The starting design was a nanobody directed at a DUF4326 domain-containing protein from Actinomycetes. It lay against a helical face of the target, held by all three CDR loops and a framework tyrosine. No binding experiments were done, and every structure and effect described here is a computed prediction. Residues are numbered sequentially along each chain, without an antibody numbering scheme.

Target sequence: MPRRHQKPSRHELKGWHKPPDSIVITRPSRFGNPYKVRPYGPYTAEEAAGLYERDLLAGGVESAPGRPPTTIEELRRRAGGLDVVCTCDLDAACHGDVILKYANT

Starting nanobody: DVQLQASGGGSVQAGGSLRLSCVASQNIDDFPILGWYRQVPGSQRERVALILAGREIYAGSVEGRFTISRDNAKNSIYLQMNNLKPEDSAVYYCRAFSRRSYWGQGTQVTVSS

Structure prediction before any mutation:
Amino acid sequence: MPRRHQKPSRHELKGWHKPPDSIVITRPSRFGNPYKVRPYGPYTAEEAAGLYERDLLAGGVESAPGRPPTTIEELRRRAGGLDVVCTCDLDAACHGDVILKYANT
Amino acid sequence: DVQLQASGGGSVQAGGSLRLSCVASQNIDDFPILGWYRQVPGSQRERVALILAGREIYAGSVEGRFTISRDNAKNSIYLQMNNLKPEDSAVYYCRAFSRRSYWGQGTQVTVSS
């Protein structure tokens, strides 16, 4: 069952490797959440994740202006069966929860 | 606009249980985030439990004791609170969020030793 992993902080990153069969979903990746969490934007973590899901269901998430939206079909193709790597606390809401759901259903 | 009506609060002894209900004026399927939050005077409103993408996410202080659930047919969300502690005393607010937040009016929970 695919899971979320938290990438370590910069000071703990030495020697760390992302898990096998995983995909990084943080910005600037195409799967990054354009809805920024405080203090870098106006949203709480759950709001940012909720807006990601809303956009995904409405036809896709525009990760950057002028780029084609990320769709559910792209998530299935590129992230299906993979764990996801983000920086969010594992007990917090994250757009990674949305990706895991829609890539695998 | 969306209206949320919270109920089910009350006074209970420590170790007791309460079930909070929140009825929405429109279909709760429209909201990526449905949740319960609580606030004590002088503090910020804090997340207690929410549903996102089919995942139930709990504050660590309530995990294992509280259960969030929903009933789409009744446009309702619920919070089952078991093994209540005095530190759970607060006003509890339900929330629905898609583009902006809609909040219930609050329901007081008071847990005495």
């Amino acid at each position: 069952m695919p899971r979320r992993h938290q990438k370590p902080s910069r000071h703990e990153l030495k020697g760390w490797h992302k898990p096998p069969d995983s995909i990084v979903i943080t910005r600037p990746s195409r799967f990054g959440n354009p809805y920024k969490v405080r203090p870098y934007g106006p949203y709480t973590a759950e709001e940012a994740a909720g807006l990601y899901e809303r956009d995904l269901l409405a036809g896709g998430v525009e990760s950057a202006p002028g780029r084609p939206p990320t769709t559910i079909e792209e998530l299935r193709r590129r992230a299906g069966g993979l764990d996801v790597v983000c920086t969010c606390d594992l007990d917090a809401a994250c757009h990674g929860d949305v990706i895991l759901k829609y890539a695998n259903t | 606009d969306v209206q949320l009506q919270a109920s089910g609060g009350g006074s209970v002894q420590a170790g007791g249980s309460l079930r909070l209900s929140c009825v929405a004026s429109q279909n709760i399927d429209d909201f990526p985030i449905l949740g319960w939050y609580r606030q004590v005077p002088g503090s910020q409103r804090e997340r207690v439990a929410l549903i996102l993408a089919g995942r139930e996410i709990y504050a660590g202080s309530v995990e294992g004791r509280f259960t969030i659930s929903r009933d789409n047919a009744k446009n309702s969300i619920y919070l089952q609170m078991n093994n209540l502690k005095p530190e759970d005393s607060a006003v509890y607010y339900c929330r629905a969020f898609s583009r902006r937040s809609y909040w219930g009016q609050g329901t007081q929970v008071t847990v005495s030793s």

CDR1 and CDR3 covered the target's helical stretch from Glu46 to Arg54, while CDR2 reached across to the region from Leu90 to Lys101. The target's Glu46 was a meeting point: the binder's Ile33 and Leu50 rested against it, Tyr37 hydrogen-bonded to it, and Arg95 formed a salt bridge with it. This design was the first baseline, the best design so far against which a new one was judged.

The first replacement, I57L, altered a CDR2 isoleucine that rested on the target's Ala93. Predicted affinity decreased relative to the baseline. Leucine still touched Ala93, but the binder's Leu52 lost contact with the target's Val98. Moving the side-chain branch may have disturbed the seating of the loop.

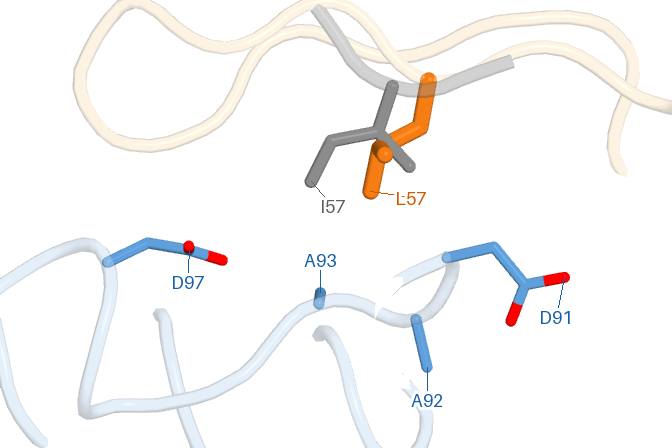
I57L beside target Asp91, Ala92, Ala93 and Asp97, with the old side chain gray, the new one orange and target residues blue. Dashes in these pictures mark polar contacts in a single prediction; the description keeps to bonds found in a majority of the models.

In CDR1, I33T replaced the isoleucine lying against the target's Glu46 and Gly50. It greatly weakened the modelled interaction, and the binder could no longer be placed with confidence. Glycine leaves the helix surface open to close packing, and threonine's hydroxyl may have been poorly suited to burial there.

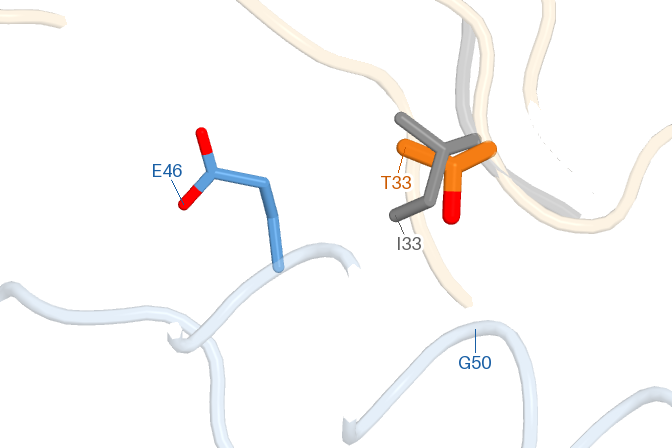
I33T with target Glu46 and Gly50.

I33P/R95A changed the same isoleucine along with the CDR3 arginine that formed salt bridges to the target's Glu46 and Glu47. With both introduced, predicted affinity held roughly steady, and the baseline was kept. Pro33 touched only Gly50, and Ala95 made no lasting contact. Elsewhere some packing was lost, but the binder's Phe97 reached Glu46 and its Ser101 backbone hydrogen-bonded to Glu47. The arginine's salt bridges thus appeared dispensable, at least alongside Pro33.

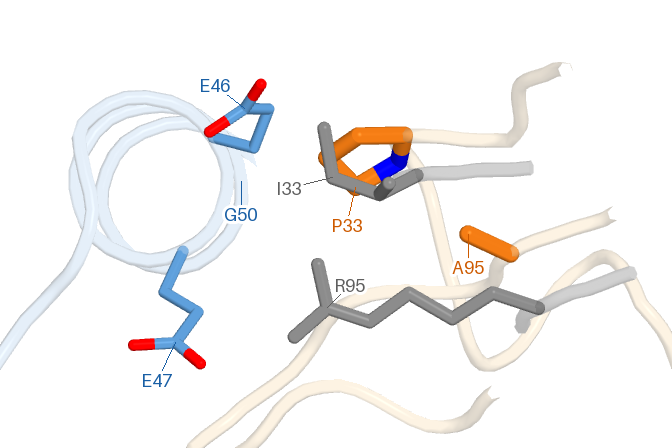
I33P/R95A with target Glu46, Glu47 and Gly50.

R55K/I57S altered two CDR2 residues. Arg55 had paired with the target's Asp97 and hydrogen-bonded to the Leu90 backbone, despite lying near the target's Arg4, while Ile57 had covered Ala93. The pair left the predicted hold far looser, with no reliable binding geometry. Lysine offers fewer hydrogen bonds than arginine and serine little nonpolar surface, so either could have been responsible.

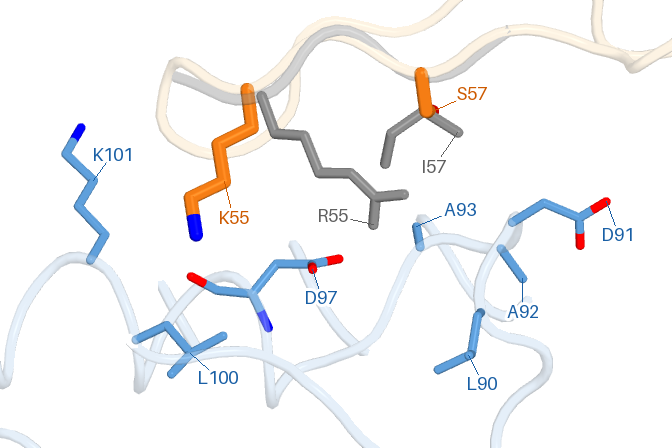
R55K/I57S laid onto the earlier design's pose, with target Leu90, Asp91, Ala92, Ala93, Asp97, Leu100 and Lys101.

S98D concerned a CDR3 serine that only grazed the target's Leu51 and Arg54. Following this replacement, the nanobody was predicted to bind more strongly, and the design became the baseline. Asp98 formed a salt bridge with Arg54, which probably benefited from a polar partner that could reach it.

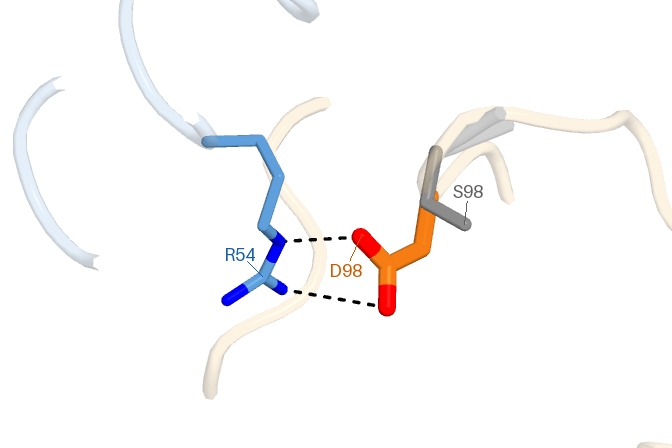
S98D with target Arg54.

E56L replaced a CDR2 glutamate that had no persistent contact with the target. Computed affinity decreased sharply from the new baseline, and no dependable pose emerged. The contacts did not explain this, although an effect on the loop's own shape was possible.

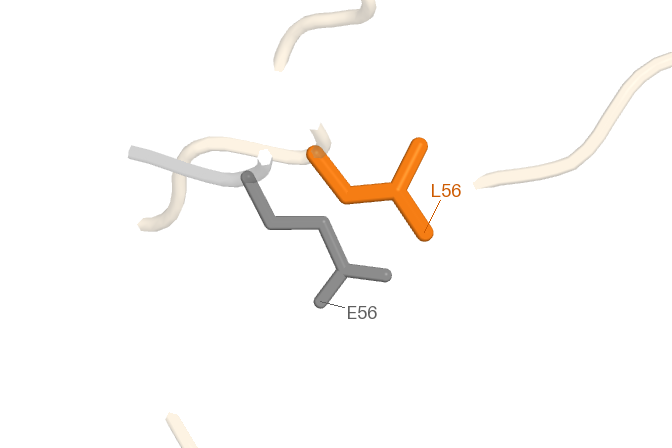
E56L, with no target residue close enough to be drawn.

R95K substituted lysine for the CDR3 arginine, which in this baseline lay against the target's Glu47 and formed a salt bridge with it. The change markedly weakened the predicted interaction. Lys95 bridged to both Glu46 and Glu47, yet the binder's Pro32 lost the target's Glu53, and its Arg55 lost the hydrogen bond to Leu90. Since alanine had been tolerated alongside Pro33, lysine may have actively shifted the binder, pairing charges locally at a cost elsewhere.

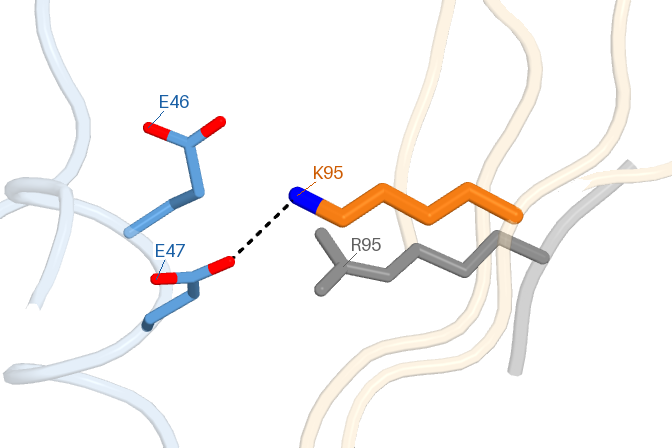
R95K with target Glu46 and Glu47.

With F97L, leucine took the place of the CDR3 phenylalanine that lay across the target's Glu47 and Leu51. Predicted affinity fell steeply, and the binder's position became uncertain. The broad ring probably covered this part of the helix in a way that a smaller, branched side chain could not.

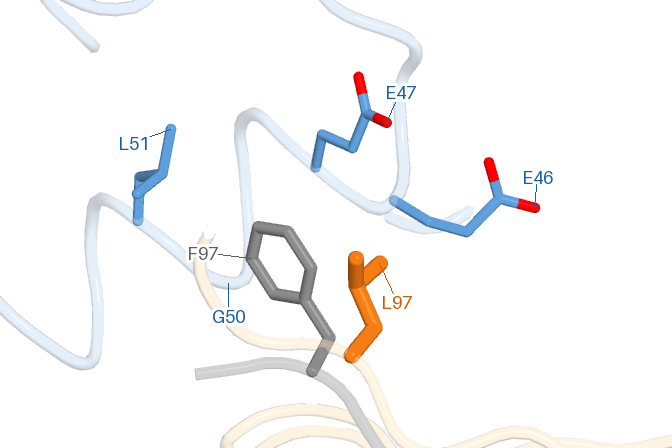
F97L with target Glu46, Glu47, Gly50 and Leu51.

L50E replaced the CDR2 leucine resting on the target's Glu46. It left the modelled hold much looser than the baseline's, without a credible docked arrangement. A carboxylate here would have faced another at close range, making repulsion and lost nonpolar packing the likely causes.

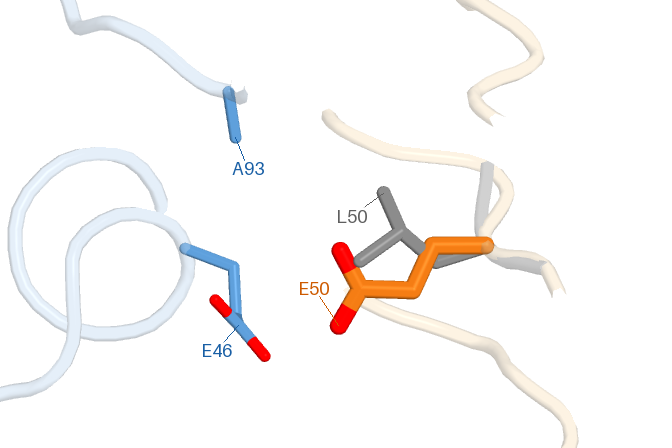
L50E laid onto the earlier design's pose, with target Glu46 and Ala93.

I33V/R100E shortened the isoleucine over the target's Glu46 and Gly50 and reversed the charge of a CDR3 arginine with no stable target contact. The resulting binder was predicted to bind more strongly, and both replacements joined S98D in the baseline. Val33 touched only Glu46, Glu100 made no regular contact, and the binder's Leu52 shifted from the target's Ala93 to Glu46. A smaller nonpolar residue may have seated better, or less positive charge may have suited this rather acidic face; neither replacement was examined alone.

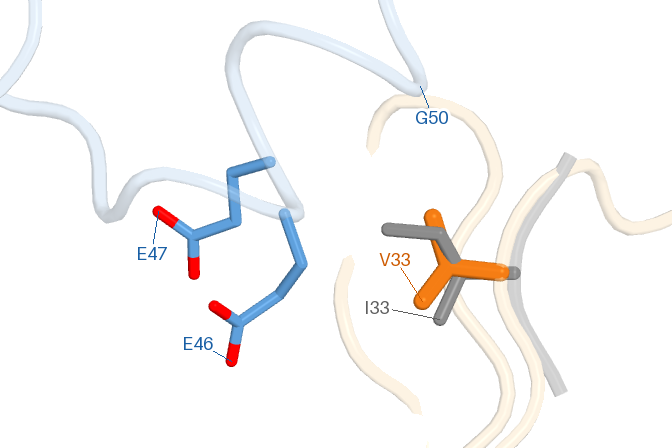
I33V with target Glu46, Glu47 and Gly50.

F31I/V33F changed two CDR1 residues: Phe31, which had no consistent target contact, and Val33, which touched the target's Glu46. Predicted affinity decreased greatly against the updated baseline, and the complex was not confidently modelled. A ring at position 33 may have crowded the helix, though removing Phe31 could also have unsettled the loop.

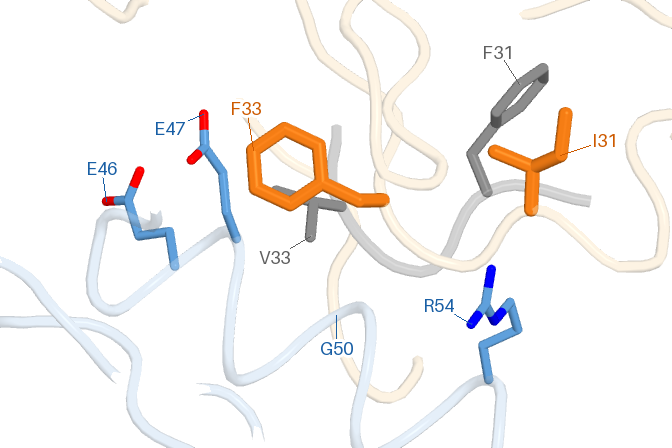
F31I/V33F with target Glu46, Glu47, Gly50 and Arg54.

Y58N/R99Y replaced a CDR2 tyrosine that brushed the target's Asp91 and a CDR3 arginine that lay on Leu51 and Arg54, close to the latter's like charge. Together they substantially weakened the computed interaction. Asn58 still brushed Asp91 and Tyr99 kept the packing, but the binder's Pro32, Leu52 and Ala53 each lost a contact. Any relief of repulsion was apparently outweighed, and the loss could not be assigned to either replacement.

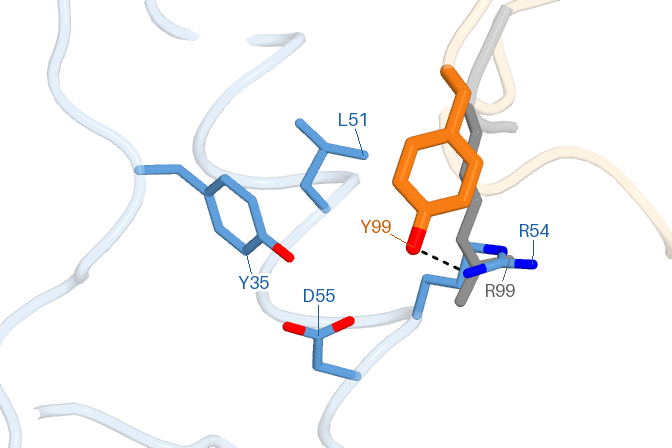
R99Y with target Tyr35, Leu51, Arg54 and Asp55.

P32E exchanged the CDR1 proline nestled against the target's Gly50, Glu53 and Arg54. With glutamate introduced, predicted affinity fell a long way, and no trustworthy pose remained. Although Arg54 offered a possible partner, the new charge would also have approached Glu53, and the loop probably missed proline's compact, rigid ring.

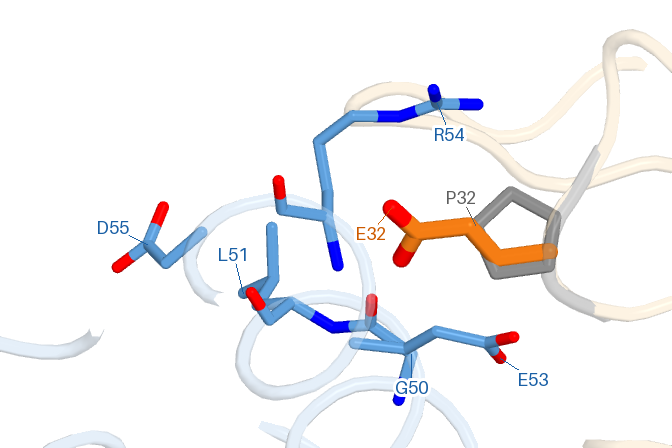
P32E laid onto the earlier design's pose, with target Gly50, Leu51, Glu53, Arg54 and Asp55.

L52T replaced the CDR2 leucine that contacted the target's Glu46 and Ala49. It left the expected hold far looser. Thr52 hydrogen-bonded to the backbone of Glu46 and Gly50, and the binder's Arg47 gained a salt bridge to Glu46. However, the Ala49 contact disappeared, as did the contacts of the binder's Tyr37 and Val33 with Glu46. The new polar bonds seemed a poor exchange for the original fit.

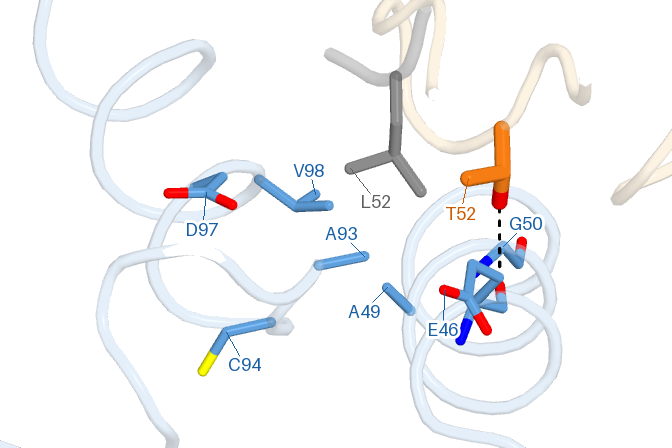
L52T with target Glu46, Ala49, Gly50, Ala93, Cys94, Asp97 and Val98.

D98N removed the charge from the CDR3 aspartate paired with the target's Arg54. Afterwards the nanobody was predicted to bind about as strongly as before, and the baseline retained aspartate. Asn98 hydrogen-bonded to Arg54, suggesting that a well-placed acceptor could serve without a full charge.

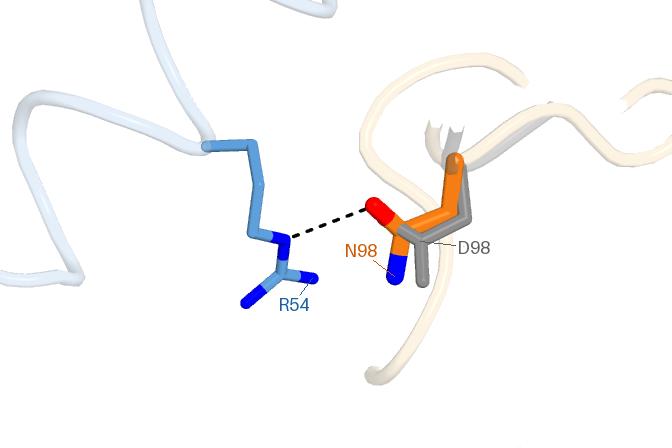
D98N with target Arg54.

L50F enlarged the CDR2 leucine that lay against the target's Glu46. Modelled affinity decreased relative to the baseline, which was kept. Phe50 reached both Glu46 and Ala93, and the binder's Arg47 formed a salt bridge with Glu46, but its Leu52 and Ile57 lost contact with the target's Glu46 and Ala92, respectively. The ring probably gained its contacts by displacing its neighbours.

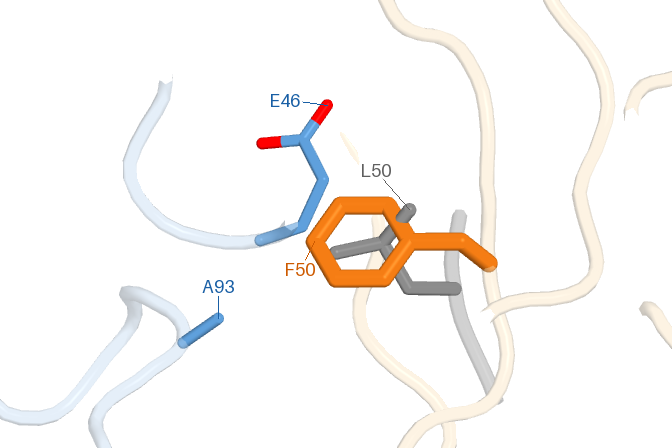
L50F with target Glu46 and Ala93.

The best design overall carried I33V/S98D/R100E. It had a confidently modelled interface and was predicted to bind far more strongly than the starting nanobody.

Its sequence was: DVQLQASGGGSVQAGGSLRLSCVASQNIDDFPVLGWYRQVPGSQRERVALILAGREIYAGSVEGRFTISRDNAKNSIYLQMNNLKPEDSAVYYCRAFDRESYWGQGTQVTVSS

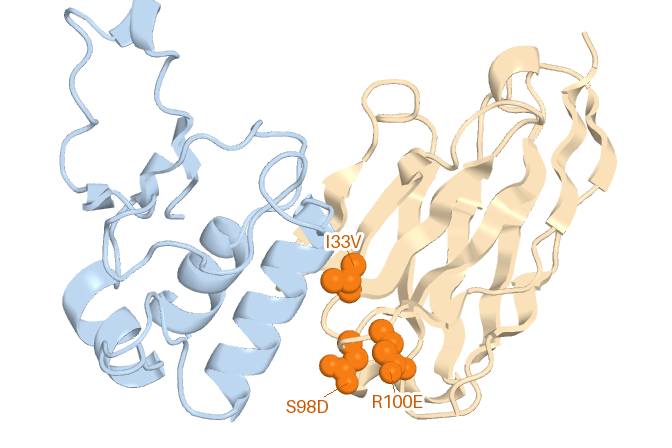
The whole final complex, with the target pale blue, the binder pale orange and the side chains that differ from the start as orange spheres.

The predictions favored close, mostly nonpolar coverage of the target's helix from Glu46 to Arg54. On the binder, this meant proline at 32, a small nonpolar residue such as valine at 33, leucines at 50 and 52, and phenylalanine at 97, with Tyr37 hydrogen-bonding to the target's Glu46. The target's Arg54 was best met by aspartate or asparagine at binder position 98. At the other end of the site, the favored design kept Arg55 against the target's Asp97 and Ile57 over Ala92 and Ala93, although the arginine was never changed alone. It also kept Arg95 beside the target's two glutamates, where alanine was tolerated in one combination but lysine was not.

The predictions disfavored acidic residues at binder positions 32 and 50, threonine at 33 or 52, extra bulk at 50 and possibly 33, and leucine at 57, at 97 or in place of the non-contacting Glu56. Added salt bridges and hydrogen bonds did not compensate when the surrounding fit was disturbed.